# Side-chain swaps in a nanobody against a TF-B3 domain-containing protein

The target is a TF-B3 domain-containing protein from Malpighiales.

Target sequence: MEQIQLFTKQLSRTDVLYALSVPSNALQYFIIPEGAHSVEFEAVDLTGFTWRFRLSTRSTGRYPKPVILQSSWHRFVEQKGLIPNDRVMFFLDHDEENGIRCRVRAQRKIMRLFGYDFWVDVQDLHFYDV

Starting nanobody, numbered sequentially along the chain: EVQLVESGGGVVQPGGSLRLSCAASGFTLSRYIMYWYRQAAGIERELIARITPNGSTYYVDSVKGRFTISRDNSENTMYLQMNSLRAEDTGLYYCAKGPLLGASSGNPFIWGQGTLVTVSS

A model of the two together, with the target as the first chain:
């Protein structure tokens, strides 16, 4: 099964608090309907949960590049407890039967030693049923 | 309405060259991830090369340096230049169109019928 990296981004404070800025070369993997400025897509995380995101190409003074809109992105940030300097990775899996599937993965740097960074997958925040 | 037609296969001696073509109709080839796969007898199809809309390429290690994927957008056609052919390159070669994100969900790959390459001494 072939994987294609859409992008990997180490999150800025703005990325955590607002919309996620997306590298413009990632647009090559999306179809945006003629006359539209955004498109919804799904991404599946390591737990198998399906997230819905909205990618917007409309440029603003704050976001001169494409963004994943805050309203859809913020739910992911909250559920994973993401903080500045965490990294997020979006990539594609291909399957002859199911076509293309987008995956999302988030990691946290736990240590830096002599120029090496050590990353772990970010765990979902536990929902406590007390 | 979406179709892919491969051509250019044939019989060639080891060390020879062939150029395969994949003519696309019903869509703009350069807007999609396009693939070459091959299938030897008794084996599942294997990905050998792909090209993205921005022109980035990938090759499996066994063909890297020998095969070159390219396209001609004015002809809506993708190519596979195969050099230094070996007996193990024998098989049925398919081109394929991958879907993009934001399209109708569940779209599978679209495949051509394949073109046969035989490398024999």
């Amino acid at each position: 099964m072939e994987q294609i990296q859409l992008f990997t981004k180490q999150l800025s404070r703005t990325d955590v608090l607002y919309a996620l800025s997306v590298p413009s070369n990632a647009l090559q993997y999306f179809i945006i309907p003629e006359g539209a400025h955004s498109v919804e897509f799904e991404a599946v995380d390591l737990t198998g949960f399906t997230w819905r995101f909205r990618l917007s190409t409309r440029s603003t003074g704050r976001y001169p590049k494409p963004v994943i809109l805050q309203s859809s992105w913020h739910r992911f940030v909250e559920q994973k407890g993401l903080i500045p300097n965490d990294r997020v990775m979006f990539f594609l899996d291909h399957d002859e039967e199911n076509g293309i599937r987008c995956r999302v993965r988030a990691q946290r740097k736990i240590m830096r030693l002599f120029g090496y960074d050590f990353w772990v997958d970010v765990q979902d925040l536990h929902f406590y049923d007390v | 309405e979406v179709q892919l037609v491969e051509s250019g296969g044939g019989v060639v001696q080891p060390g020879g060259s062939l150029r395969l073509s994949c003519a696309a109709s019903g869509f703009t080839l350069s807007r999609y991830i396009m693939y070459w796969y091959r299938q030897a007898a008794g084996i599942e199809r294997e990905l050998i090369a792909r090209i993205t809309p921005n022109g980035s390429t990938y090759y499996v290690d066994s063909v890297k340096g020998r095969f070159t994927i390219s396209r001609d957008n004015s002809e809506n056609t993708m190519y596979l230049q195969m050099n230094s052919l070996r007996a193990e390159d024998t098989g049925l070669y398919y081109c394929a169109k991958g879907p993009l994100l934001g399209a109708s969900s569940g779209n599978p790959f679209i495949w051509g019928q394949g073109t046969l390459v035989t490398v024999s001494s």

Every structure and outcome here is a computed prediction, untested by experiment.

## Step 1: P99N+P108K

Under P99N+P108K, predicted binding is better than for the starting design. In CDR3, P99 rests against target G99 and I100. N99 keeps the I100 contact and hydrogen-bonds to that residue's backbone, plausibly helping, since proline has no hydrogen to donate. Binder P108 only grazes the target, and K108 finds no lasting partner. Both swaps carry forward as the current lead.

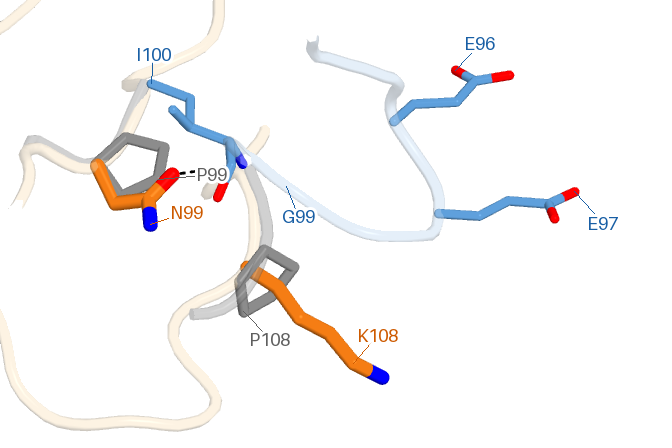
P99N+P108K near target E96, E97, G99 and I100, with old side chains gray, new ones orange and target residues blue. Each close-up shows one of several predicted models, with close polar atoms joined by dashes; some don't hold up in repeat predictions, and the text doesn't count them.

## Step 2: L100V+G102D

Set against the current lead, L100V+G102D is far inferior in predicted binding. In CDR3, L100 lies against target Y29, F30 and I31, and the shorter valine misses F30. D102, like the glycine, only skims the surface near target E40, where like charges may repel. Binder R31 also loses target I31.

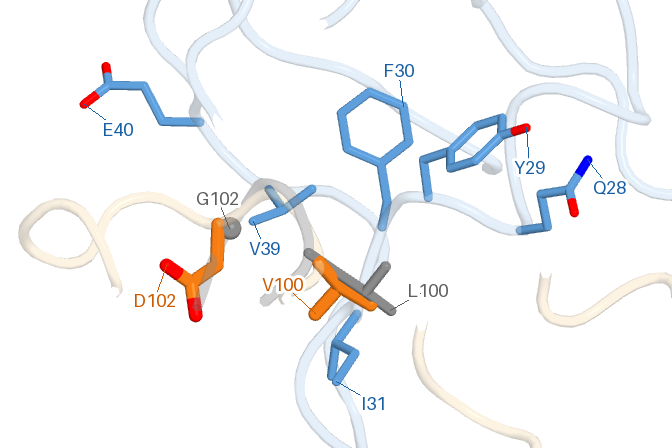
L100V+G102D beside target Y29, F30, I31, V39 and E40.

## Step 3: P53D+N99W

The short version for P53D+N99W: much worse predicted binding. In the lead, CDR2 P53 leans on target Q28 and N99 bonds to the target I100 backbone. The variant cannot be placed reliably, so its contacts are unknown. Tryptophan's bulk or aspartate's charge could be responsible.

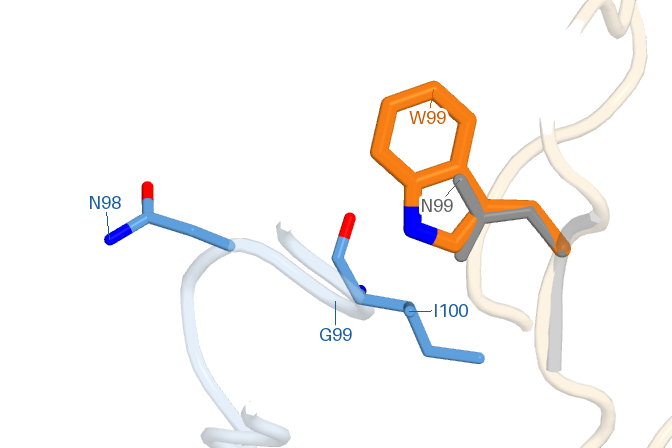
N99W with target N98, G99 and I100.

## Step 4: R50Y+F109G

If R50Y+F109G is introduced, the predicted verdict for binding is impairment. In CDR2, tyrosine keeps R50's contact with target I4 but cannot replace its salt bridge to E2. In CDR3, glycine removes the ring that covers target H94 and G99. Binder R31 also lets go of target F30 and I31. Any of these losses may contribute.

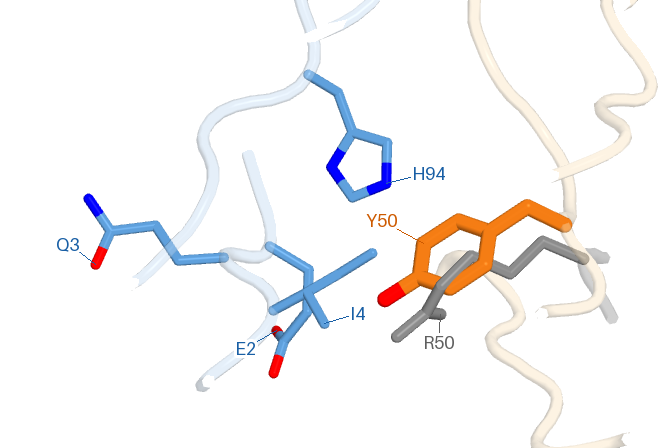
R50Y with target E2, Q3, I4 and H94.

## Step 5: I33L+Y58N

Built from the current lead, I33L+Y58N is predicted to be the stronger binder, and replaces it. In CDR1, L33 keeps isoleucine's contacts with target I4 and Y29 and also reaches I100, suggesting a better fit to this hydrophobic patch. In CDR2, N58 retains tyrosine's hydrogen bond to target E2, adds one to its backbone and touches M1.

Nearby, binder L47 and R50 meet target M1, and binder Y37 meets target E96. The gain comes despite losses that include the R50 salt bridge.

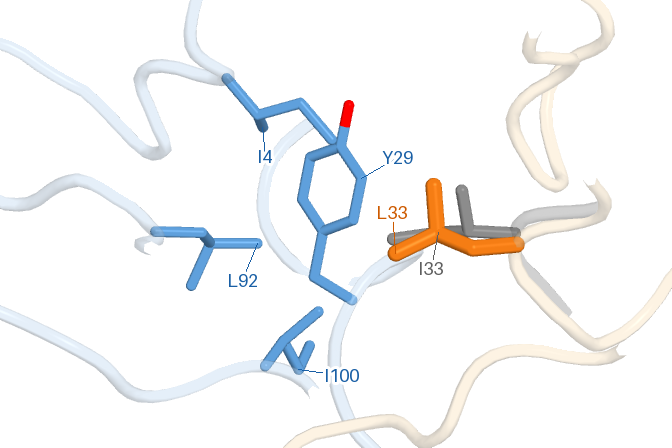
I33L among target I4, Y29, L92 and I100.

## Step 6: R31E+L33H

Here's the deal with R31E+L33H: it is expected to bind far worse. The lead's R31 hydrogen-bonds to the target F30 backbone, while L33 nestles among target I4, Y29 and I100. No dependable arrangement emerges for the variant. Polar histidine may suit that patch poorly, though the charge reversal could also matter.

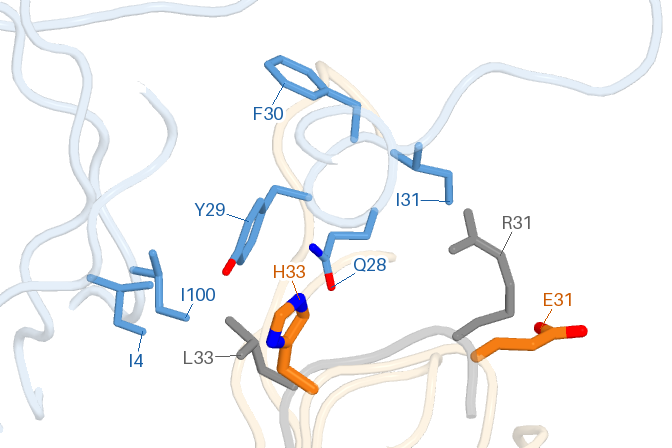
R31E+L33H with target I4, Y29, F30, I31 and I100.

## Step 7: R50N+L101W

Under R50N+L101W, modelled binding is far worse. The lead's L101 tucks among target F30, F41, L92, I100 and C102, its backbone bonded to those of Y29 and I31. Binder R50 spans target M1, E2 and I4. The variant's placement is uncertain, but tryptophan may overfill the pocket, and asparagine lacks arginine's reach.

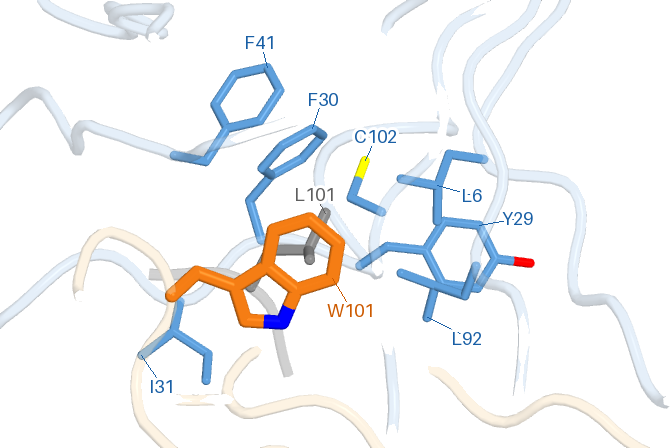
L101W with target L6, F30, F41, L92 and C102.

## Step 8: N58D+L100G+F109E

Compared with the current lead, N58D+L100G+F109E comes out superior in predicted binding, and all three swaps are kept. Where F109 simply rests on target H94, E109 hydrogen-bonds to it and also touches G99, so a carboxylate seems a good partner for this histidine. D58 keeps target M1 and the E2 backbone bond but loses the bond to the E2 side chain.

G100 gives up leucine's packing on target Y29, F30 and I31. Glycine's flexibility may help the loop settle, or the other swaps may cover its cost. Binder P53 gains target Y29, while L101 loses target F41.

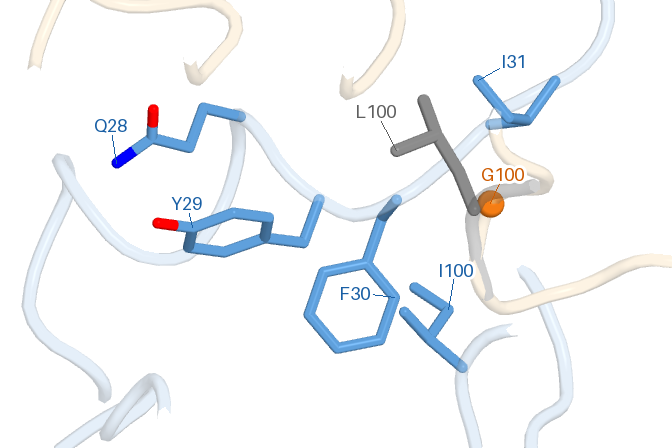
L100G beside target Q28, Y29, F30, I31 and I100.

## Step 9: D58Y+N99P+G100K

In short, D58Y+N99P+G100K is expected to bind much worse. Restoring Y58 and P99 removes the hydrogen bonds to the backbones of target E2 and I100, and Y58 also misses target M1. K100 gains what glycine lacks, a bond to the target Q28 backbone and firm contact with Y29 and I31, but this apparently does not compensate.

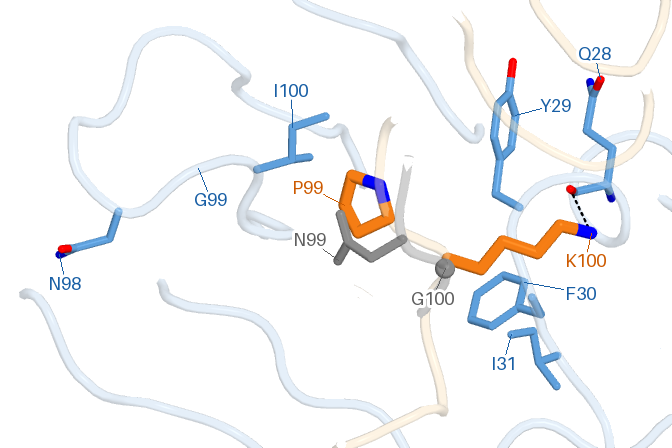
N99P+G100K with target Q28, Y29, I31, G99 and I100.

## Step 10: Y35V+Y59F

With Y35V+Y59F introduced, the predicted verdict is weaker binding. In CDR1, V35 still touches target H94, and binder position 59 only brushes target M1 with either ring. These direct contacts do not explain the drop. Elsewhere, alongside some gains, L33 loses target Y29 and L101 loses target I100.

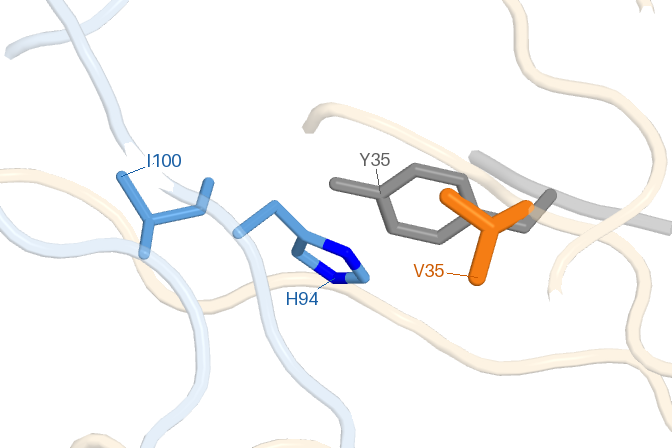
Y35V beside target H94 and I100.

## Step 11: G100F+E109H

Made from the current lead, G100F+E109H is predicted to be much the weaker binder. F100 covers target Y29, F30 and I31, a stretch glycine hardly reaches. However, H109 loses glutamate's hydrogen bond to target H94, and binder N99 loses its hold on target G99 and the I100 backbone. These polar links may be worth more than the added packing.

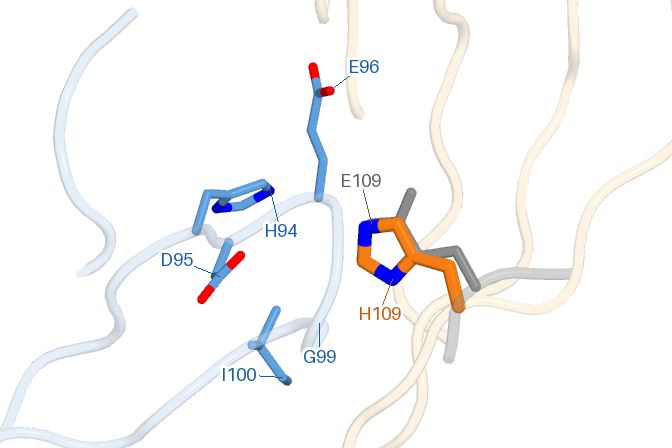
E109H near target H94, E96 and G99.

## Step 12: N99V+L101Q

The story with N99V+L101Q is far worse predicted binding. No trustworthy complex emerges, so the explanation rests on chemistry. Valine's side chain cannot hydrogen-bond to the target I100 backbone, and glutamine brings a polar amide to leucine's site among target L6, F30, L92, I100 and C102.

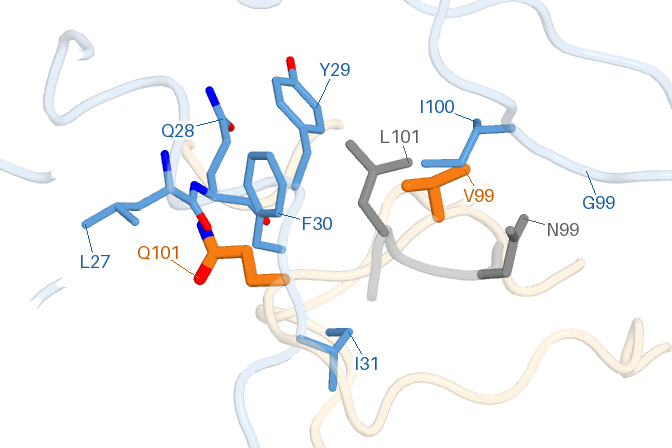
N99V+L101Q laid onto the earlier design's pose, with target Y29, F30, I31, G99 and I100.

## Step 13: R50L+D58I

Under R50L+D58I, binding is expected to be far worse. In the lead, R50 and D58 both touch target M1 and hydrogen-bond to the E2 backbone. The variant has no reliable placement, perhaps because hydrocarbon side chains cannot supply those bonds.

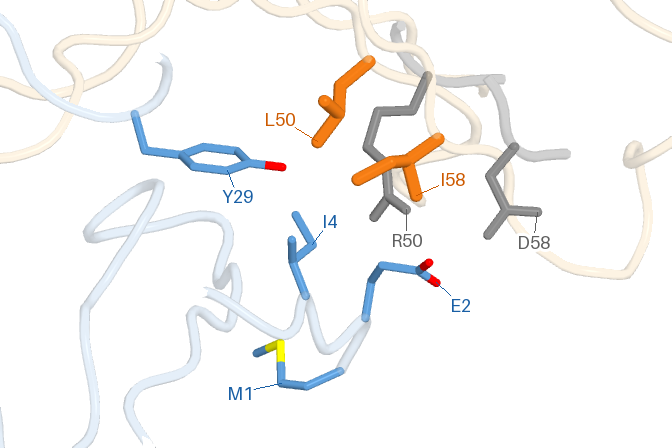
R50L+D58I with target M1, E2, I4 and Y29.

## Step 14: R50A+T52V+N54D

Next to the current lead, R50A+T52V+N54D is far inferior in modelled binding. The nanobody shifts, and A50 touches target Y29 in place of arginine's M1, E2 and I4. V52 loses threonine's hydrogen bond to target Q28, whereas D54 keeps asparagine's bonds there. The shift also brings binder E46 near target E2, a likely repulsion.

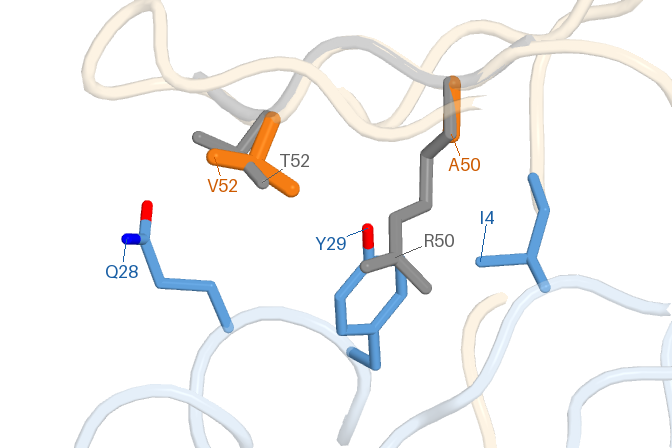
R50A+T52V with target I4, Q28 and Y29, the old binder laid onto the new pose.

## Step 15: L33P+D58W

The short version for L33P+D58W: predicted binding is far weaker. P33 keeps target Y29 but loses I4 and I100. W58 lies against target E2 without aspartate's backbone bond or M1 contact, and binder R50 loses the same interactions. The large ring may crowd the target's N-terminus, while proline may distort the binder's backbone.

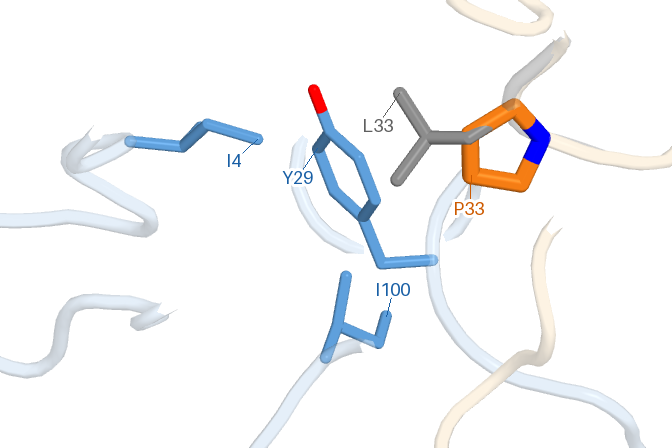
L33P with target I4, Y29 and I100.

## Step 16: P53N+L101V+K108R

If P53N+L101V+K108R is introduced, the predicted verdict is severely impaired binding. In the lead, P53 sits against target Q28 and Y29, L101 occupies the hydrophobic pocket, and K108 scarcely reaches target E97. The variant cannot be positioned with confidence. Valine may be too short for the pocket, though the swaps' effects cannot be separated.

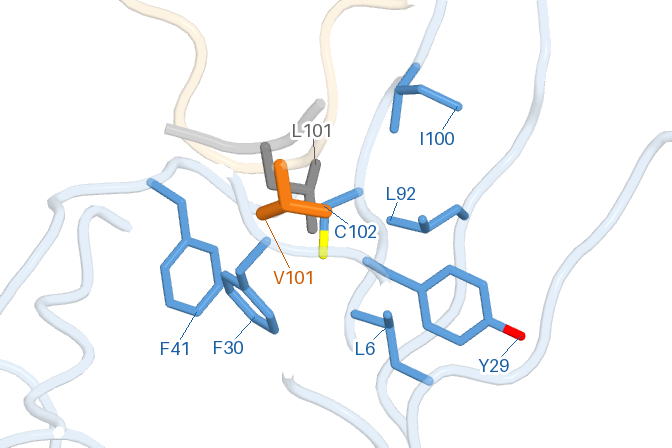
L101V with target L6, F30, L92, I100 and C102.

## The resulting design

The best design is the lead from step 8, carrying I33L+Y58D+P99N+L100G+P108K+F109E. It is predicted to bind far better than the start, and its interface is modelled with confidence.

Final sequence: EVQLVESGGGVVQPGGSLRLSCAASGFTLSRYLMYWYRQAAGIERELIARITPNGSTDYVDSVKGRFTISRDNSENTMYLQMNSLRAEDTGLYYCAKGNGLGASSGNKEIWGQGTLVTVSS

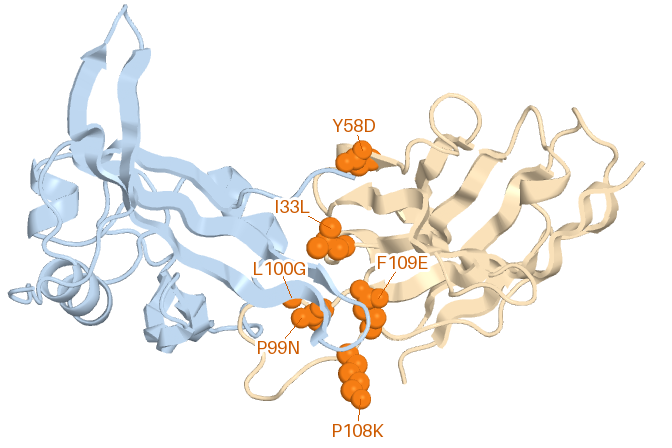
The whole final complex, with the target pale blue, the binder pale orange and side chains that differ from the start as orange spheres.

## What this target wants from a binder

Every step combines swaps, so preferences at single positions are inferences.

The predictions favor leucine at two hydrophobic sites: binder 101, in the pocket of target L6, F30, L92, I100 and C102, and binder 33, against target I4, Y29 and I100.

Around these, they favor hydrogen-bonding side chains. Binder R50 and a compact D or N at 58 hold the target's N-terminus, T52 and N54 meet target Q28, N99 bonds to the target I100 backbone, and E109 pairs with target H94. Keeping binder Y35 and P53 is also favored, and glycine suffices at binder 100.

The predictions disfavor variants that resize L101, make either leucine polar, put proline at 33, replace R50, or place hydrophobic bulk at binder 58 or 99. They also advise against adding packing at binder 100 when hydrogen bonds elsewhere are lost in exchange.